# Fitting a nanobody to the helices and loops of Gp64

How does a binder grip a surface made of small hydrophobic side chains, exposed backbone and scattered charges? That is the problem posed by this site on Gp64, from Naesvirus. A helical stretch of valine, alanine and leucine runs into a glycine-containing loop, with glutamate, arginine and lysine nearby.

Target sequence: MPQPTNTELAARYKKLPVDQFTITELTDALGVEVSAALLGTSKRAVYTVRNTNVLGIERHKLLIDAVRSKETECRERLLFMLQRRERREASRAAKAARADDKQ

Starting nanobody: QVQLVESGGGLVQAGGSLRLSCAASGISFSLLNMAWYRQDPGKQRALVARITTGGSTVYDDSVKGRFTISRDNAKNTVHLQMNSLKPEDTAVYYCNALNVRDIEQYWGQGTQVTVSS

Predicted structure:
């Protein structure tokens, strides 16, 4: 499956309702430190729930409401985090392709 | 204007105790998840203890059983009772607040804790 472009990522996360964000997307939008502070826990515990994508209804709603309270800023942060990850993956793929290109 | 003012730091012998206090003003205390962080020179601030608006707590493993975070909602204060202090506890301690409605964070000025052997 091809990676979405920066324009496609921006369009997607402009339209997607916040209540459809994954735990990873919600915590990327808030930042892990803010998420930990909001949930009353540690950064380690936040990384755990990101991996499992499981959080109780009350805490999940707490993250959703927090993103909604600063929705524009949070959507911009989420997009920045996704685009930065994509750029790093593209750089690694290009480096690997050059290493393989011996014919 | 939200302000957090720490007090209670100082110099203490190993094995001794200190009680840190942080007074919050300019915002409803019932909205604040409160925490204490520490900072060593050249390092990022690290969580020591956190207490939510509902009173739930979490502690760094290195301080469990020795430190207790508490809040006094009538006085708009959070406290860190630091018992059985070790030289390794030497750091600048910062009060932190998160407003749970708008996710704004606030920091105190820091208070020095020095534990001599």
């Amino acid at each position: 499956m091809p990676q979405p472009t920066n324009t496609e990522l921006a369009a997607r996360y402009k339209k997607l309702p916040v209540d459809q964000f994954t735990i990873t997307e919600l915590t990327d939008a808030l930042g892990v430190e803010v998420s930990a502070a909001l949930l009353g826990t540690s950064k380690r515990a936040v990384y755990t729930v990101r991996n499992t994508n499981v959080l109780g209804i009350e805490r999940h709603k707490l993250l959703i409401d927090a993103v909604r309270s600063k929705e524009t800023e949070c959507r911009e942060r989420l997009l920045f985090m996704l685009q930065r990850r994509e750029r790093r993956e593209a750089s690694r793929a290009a480096k690997a392709a050059r290493a393989d290109d011996k014919q | 204007q939200v302000q957090l003012v720490e007090s209670g730091g100082g110099l203490v012998q190993a094995g001794g105790s200190l009680r840190l206090s942080c007074a919050a003003s300019g915002i409803s205390f019932s909205l604040l998840n409160m925490a204490w962080y520490r900072q060593d020179p050249g390092k990022q601030r690290a969580l020591v203890a956190r207490i939510t608006t509902g009173g739930s707590t979490v502690y760094d493993d290195s301080v469990k059983g020795r430190f207790t975070i508490s809040r006094d909602n009538a006085k708009n204060t959070v406290h860190l009772q630091m018992n059985s202090l070790k030289p390794e506890d030497t750091a600048v301690y910062y009060c932190n607040a998160l407003n749970v409605r708008d996710i704004e964070q606030y920091w105190g000025q820091g208070t020095q804790v020095t534990v001599s052997s």

Residues are numbered sequentially along each chain, without an antibody numbering scheme. All structures and binding outcomes here are computed, not measured. Each trial mutates the best design so far, the incumbent, and is compared with it.

## 1. T52L + D102V

This pair ranks far lower than the starting design. In CDR2, Thr52 rests against the target's Gly40, while Asp102 in CDR3 only grazes its Ser69 and Lys70. With both made hydrophobic, the model finds no reliable docking arrangement. Leucine may crowd the target's loop, but either mutation could be responsible.

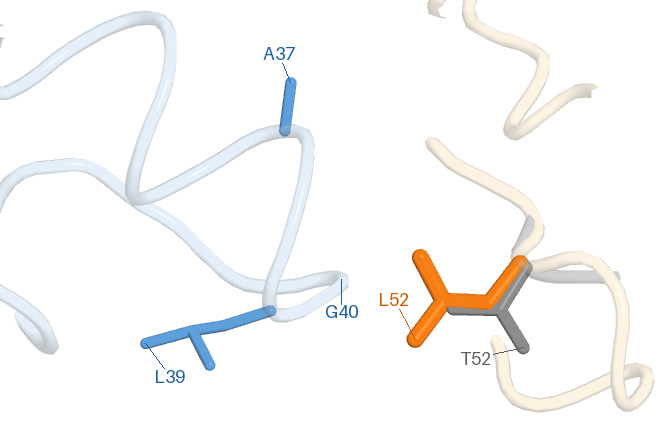
T52L overlaid on the incumbent's pose near Ala37, Leu39 and Gly40, with the old side chain gray, the new one orange and target residues blue. Throughout, dashed lines are the polar contacts of just the one model drawn; the text goes by what most predictions agree on, which may be fewer bonds.

## 2. R50W

Predicted binding is much weaker with R50W. CDR2's Arg50 lies against the target's Ala37 and Gly40 and hydrogen-bonds to the backbone of Thr41. Tryptophan leaves the complex without a convincing pose, perhaps because a rigid ring cannot reproduce arginine's flexible reach and polar tip.

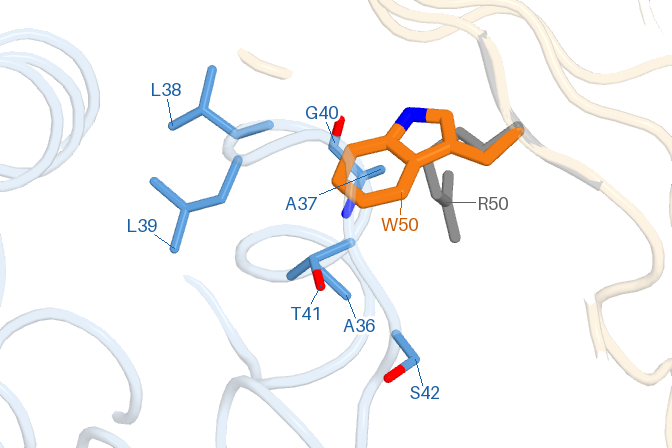
R50W overlaid on the incumbent's pose, beside target residues Ala36 through Ser42.

## 3. D102G

The D102G variant is expected to be a weaker binder, and its placement becomes uncertain. Asp102 hardly meets the target's Ser69 and Lys70, so lost contacts explain little. Glycine might make CDR3 too flexible.

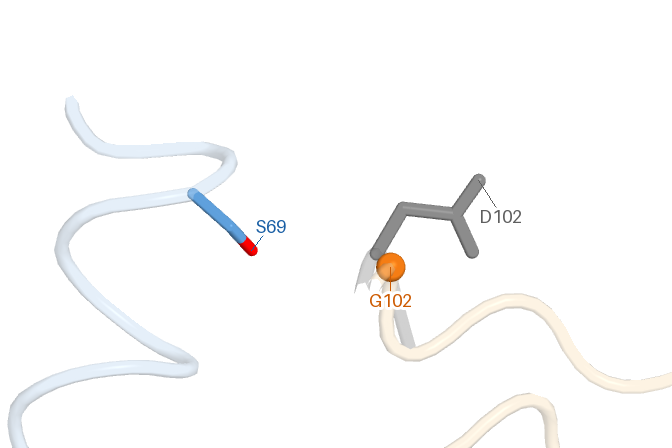
D102G near the target's Ser69.

## 4. R50P

R50P is far less likely to bind, by the model, which cannot settle on a pose. Proline lacks the side chain that covers the target's Ala37 and Gly40 and bonds to Thr41. It may also distort the nanobody's strand.

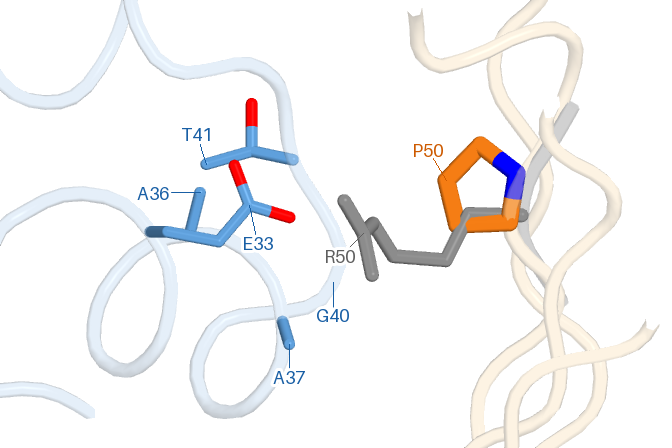
R50P overlaid on the incumbent's pose, with target residues including Ala37, Gly40 and Thr41.

## 5. S56K + L98F

Together, these mutations are predicted to bind more tightly, and the variant becomes the incumbent. In CDR3, Leu98 touches the target's Ala37 and Leu38; phenylalanine keeps both and adds Val34, a natural fit for a broad ring on a hydrophobic helix face. Meanwhile, the nanobody's Ile103 loses Val34, and its Glu104 stops packing against Lys70.

In CDR2, Ser56 has no consistent partner, and lysine puts a positive charge near the target's Arg59, which is normally unfavorable. Phe98 looks the likelier source of the gain, though this trial cannot separate the two.

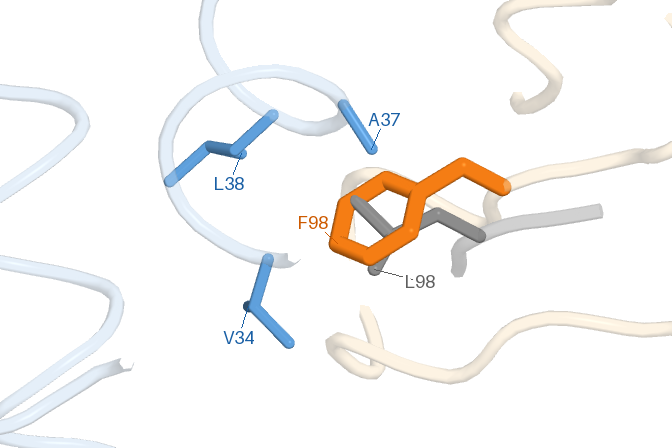
L98F beside the target's Val34, Ala37 and Leu38.

## 6. N33Y + V100F

Predicted binding is far weaker for this double mutant. Asn33 in CDR1 hydrogen-bonds to the backbone of the target's Ala37, and Val100 in CDR3 just brushes Leu38. With two aromatic replacements, no dependable pose emerges. Losing the bond or crowding the helix could each account for that.

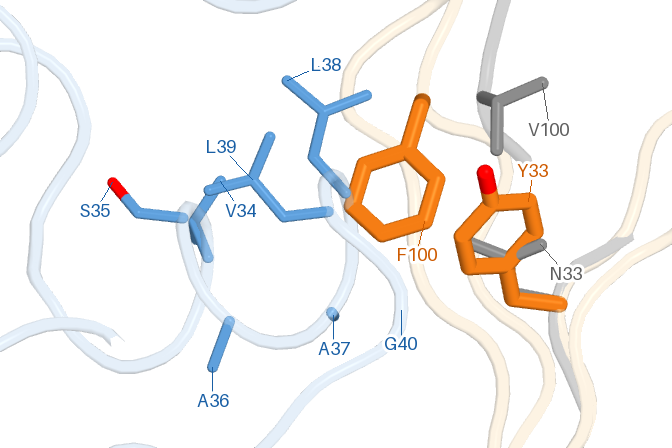
N33Y and V100F overlaid on the incumbent's pose, along target residues Val34 through Gly40.

## 7. V100M + D102Q

This variant ranks higher, and both CDR3 mutations carry forward. Where Val100 only skims the target's Leu38, the longer, flexible methionine reaches Leu62. Gln102 stays as marginal to the target's Lys70 as aspartate is. The new hydrophobic contact is a plausible explanation, but removing a charge could also contribute.

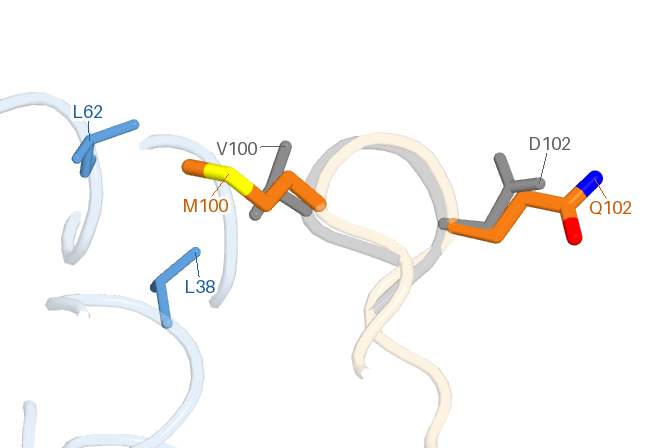
V100M and D102Q with the target's Leu38 and Leu62.

## 8. F98L

Restoring leucine with F98L is predicted to make binding much weaker. Phe98 spans the target's Val34, Ala37 and Leu38, and without it the model cannot place the nanobody reliably. This single reversal shows that the incumbent depends on Phe98, probably for its coverage of that patch.

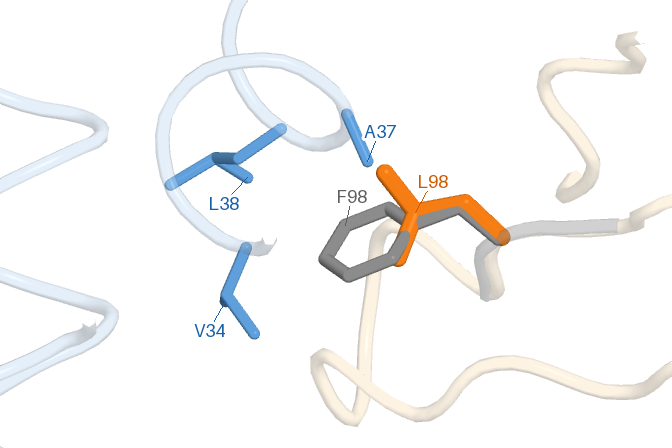
F98L overlaid on the incumbent's pose, facing the target's Val34, Ala37 and Leu38.

## 9. Q105M

Q105M is expected to be a stronger binder and takes over as incumbent. CDR3's Gln105 scarcely reaches the target's Glu33, whereas methionine packs against it. A glutamate has a short hydrocarbon stem beneath its charge, which may suit a nonpolar neighbor. The nanobody's Met100 also gains contact with the target's Leu38.

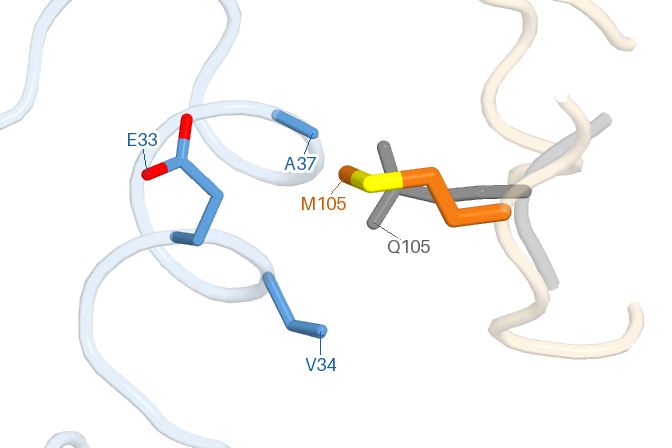
Q105M beside the target's Glu33, Val34 and Ala37.

## 10. R50L

R50L ranks far lower. Leucine still meets the target's Gly40 but gives up the Ala37 contact and the hydrogen bond to Thr41. The losses spread: framework Tyr37 no longer bonds to or packs against the target's Glu33, and the nanobody's Thr52 leaves Gly40. Arginine therefore seems to help position its neighbors too.

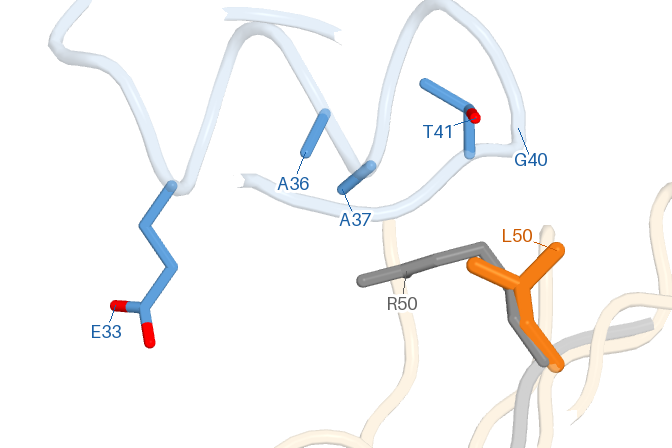
R50L with target residues including Glu33, Ala37, Gly40 and Thr41.

## 11. N33W + T52V

By the model, this pair is much less likely to bind, and it yields no trustworthy pose. Tryptophan replaces the small amide that bonds to the target's Ala37 backbone. Valine keeps roughly the shape of Thr52, which sits against the target's Gly40, but lacks its hydroxyl. Tryptophan is the more drastic change, though neither is tested alone.

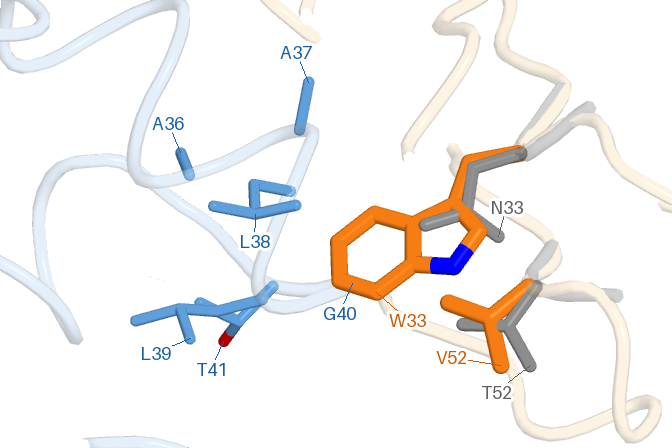
N33W and T52V overlaid on the incumbent's pose, along target residues Ala36 through Thr41.

## 12. M105F

M105F ranks about level with the incumbent, so methionine stays. Phenylalanine keeps the contact with the target's Glu33 and extends to Val34 and Ala37. The extra contacts bring no clear benefit, possibly because the nanobody's Phe98 already covers those two residues.

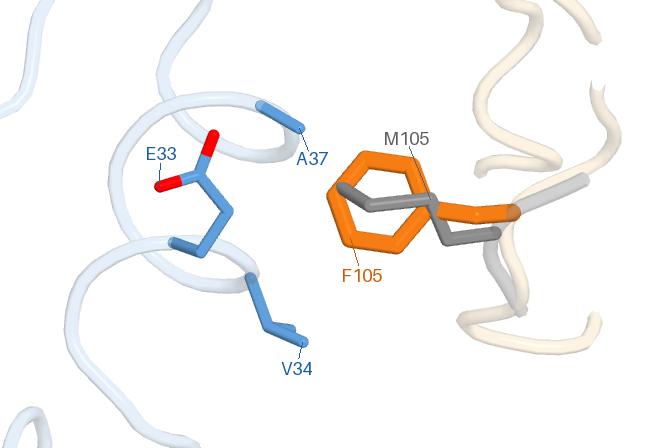
M105F against the target's Glu33, Val34 and Ala37.

## 13. F98I

With F98I, predicted binding is far weaker and the docking becomes unreliable. Isoleucine is hydrophobic, but like leucine it is smaller than phenylalanine and has no flat face. It probably cannot cover the target's Val34, Ala37 and Leu38 in the same way.

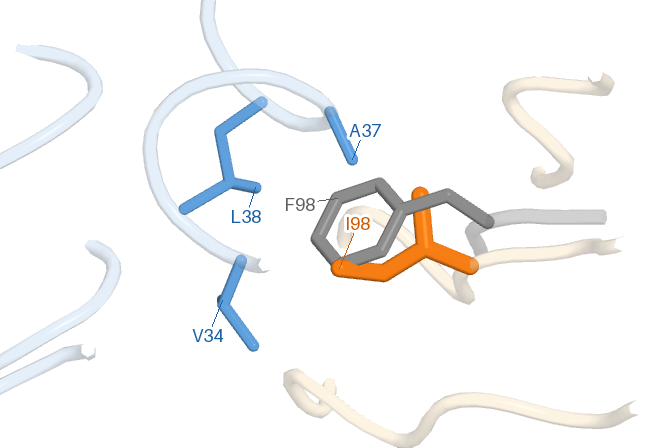
F98I overlaid on the incumbent's pose, near the target's Val34, Ala37 and Leu38.

## 14. N99D

N99D leaves predicted binding essentially unchanged and is not kept. Neither asparagine nor aspartate makes a lasting target contact at this CDR3 position. Elsewhere, the nanobody's Glu104 gains a salt bridge with the target's Lys70, without an evident payoff.

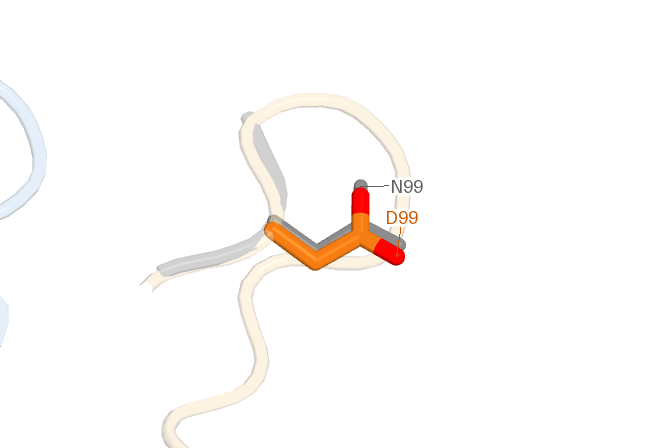
N99D, with no target residue close enough to be drawn.

## 15. N33S + F98W

This combination is expected to be a much weaker binder, with no well-defined pose. Serine may be too short to replace Asn33's bond to the target's Ala37 backbone. Tryptophan may be too bulky for the spot Phe98 fills over the target's Val34, Ala37 and Leu38. Their separate effects are unknown.

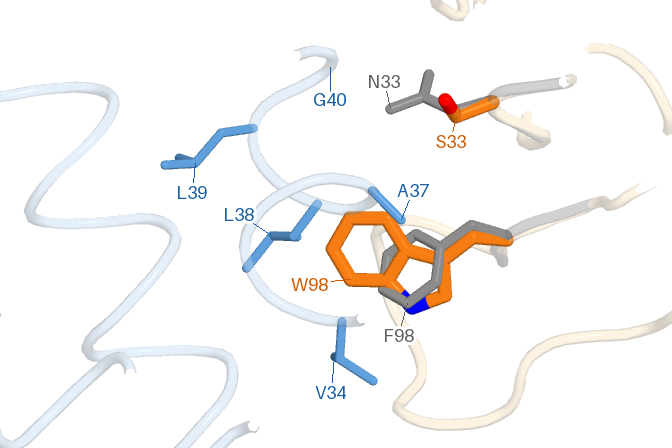
F98W and N33S overlaid on the incumbent's pose, near the target's Val34 and Ala37 through Gly40.

## 16. R50I

R50I ranks far lower, and the model again fails to dock the nanobody with confidence. Isoleucine's side chain cannot hydrogen-bond to the target's Thr41 and is shorter than the arginine lying across Ala37 and Gly40. As with tryptophan, proline and leucine, the missing feature seems to be a long chain with a polar end.

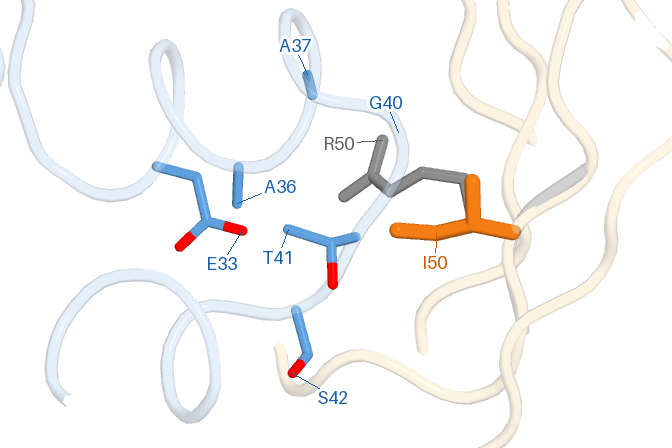
R50I overlaid on the incumbent's pose, with target residues including Ala37, Gly40, Thr41 and Ser42.

## The best design

The design from trial 9, carrying S56K + L98F + V100M + D102Q + Q105M, is the best overall. It ranks far higher than the start, although its predicted interface is only moderately confident.

Final nanobody: QVQLVESGGGLVQAGGSLRLSCAASGISFSLLNMAWYRQDPGKQRALVARITTGGKTVYDDSVKGRFTISRDNAKNTVHLQMNSLKPEDTAVYYCNAFNMRQIEMYWGQGTQVTVSS

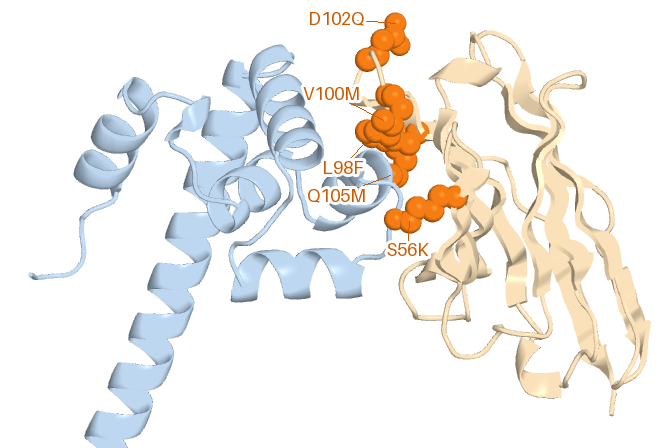
The final complex, with the target pale blue, the nanobody pale orange and side chains that differ from the start as orange spheres.

## What this target wants from a binder

The predictions favor hydrophobic coverage of the helix and polar contacts to the target's backbone. Phenylalanine at binder position 98 covers the target's Val34, Ala37 and Leu38, where leucine and isoleucine fall well short. Methionine or phenylalanine at 105 suits the target's Glu33. Methionine at 100 adds packing on Leu38, though its benefit is never isolated.

Arg50 appears to be the polar anchor, bonding to the target's Thr41 backbone, and every replacement tried ranks far lower. Asn33, bonded to the target's Ala37 backbone, and Thr52, against Gly40, are also worth keeping, although the evidence comes only from paired mutations.

Around this core, the nanobody's Tyr37 bonds to Glu33, Leu47 meets Ser42, Val58 meets Thr41, Asp61 forms a salt bridge with Arg44, and Ile103 rests on Ala66 and Lys70. None of these binder positions is mutated, so their importance is untested.

The predictions argue against nonpolar replacements at 50, smaller aliphatic side chains at 98 and glycine at 102. They also give no reason to pursue more contacts on a patch that is already covered.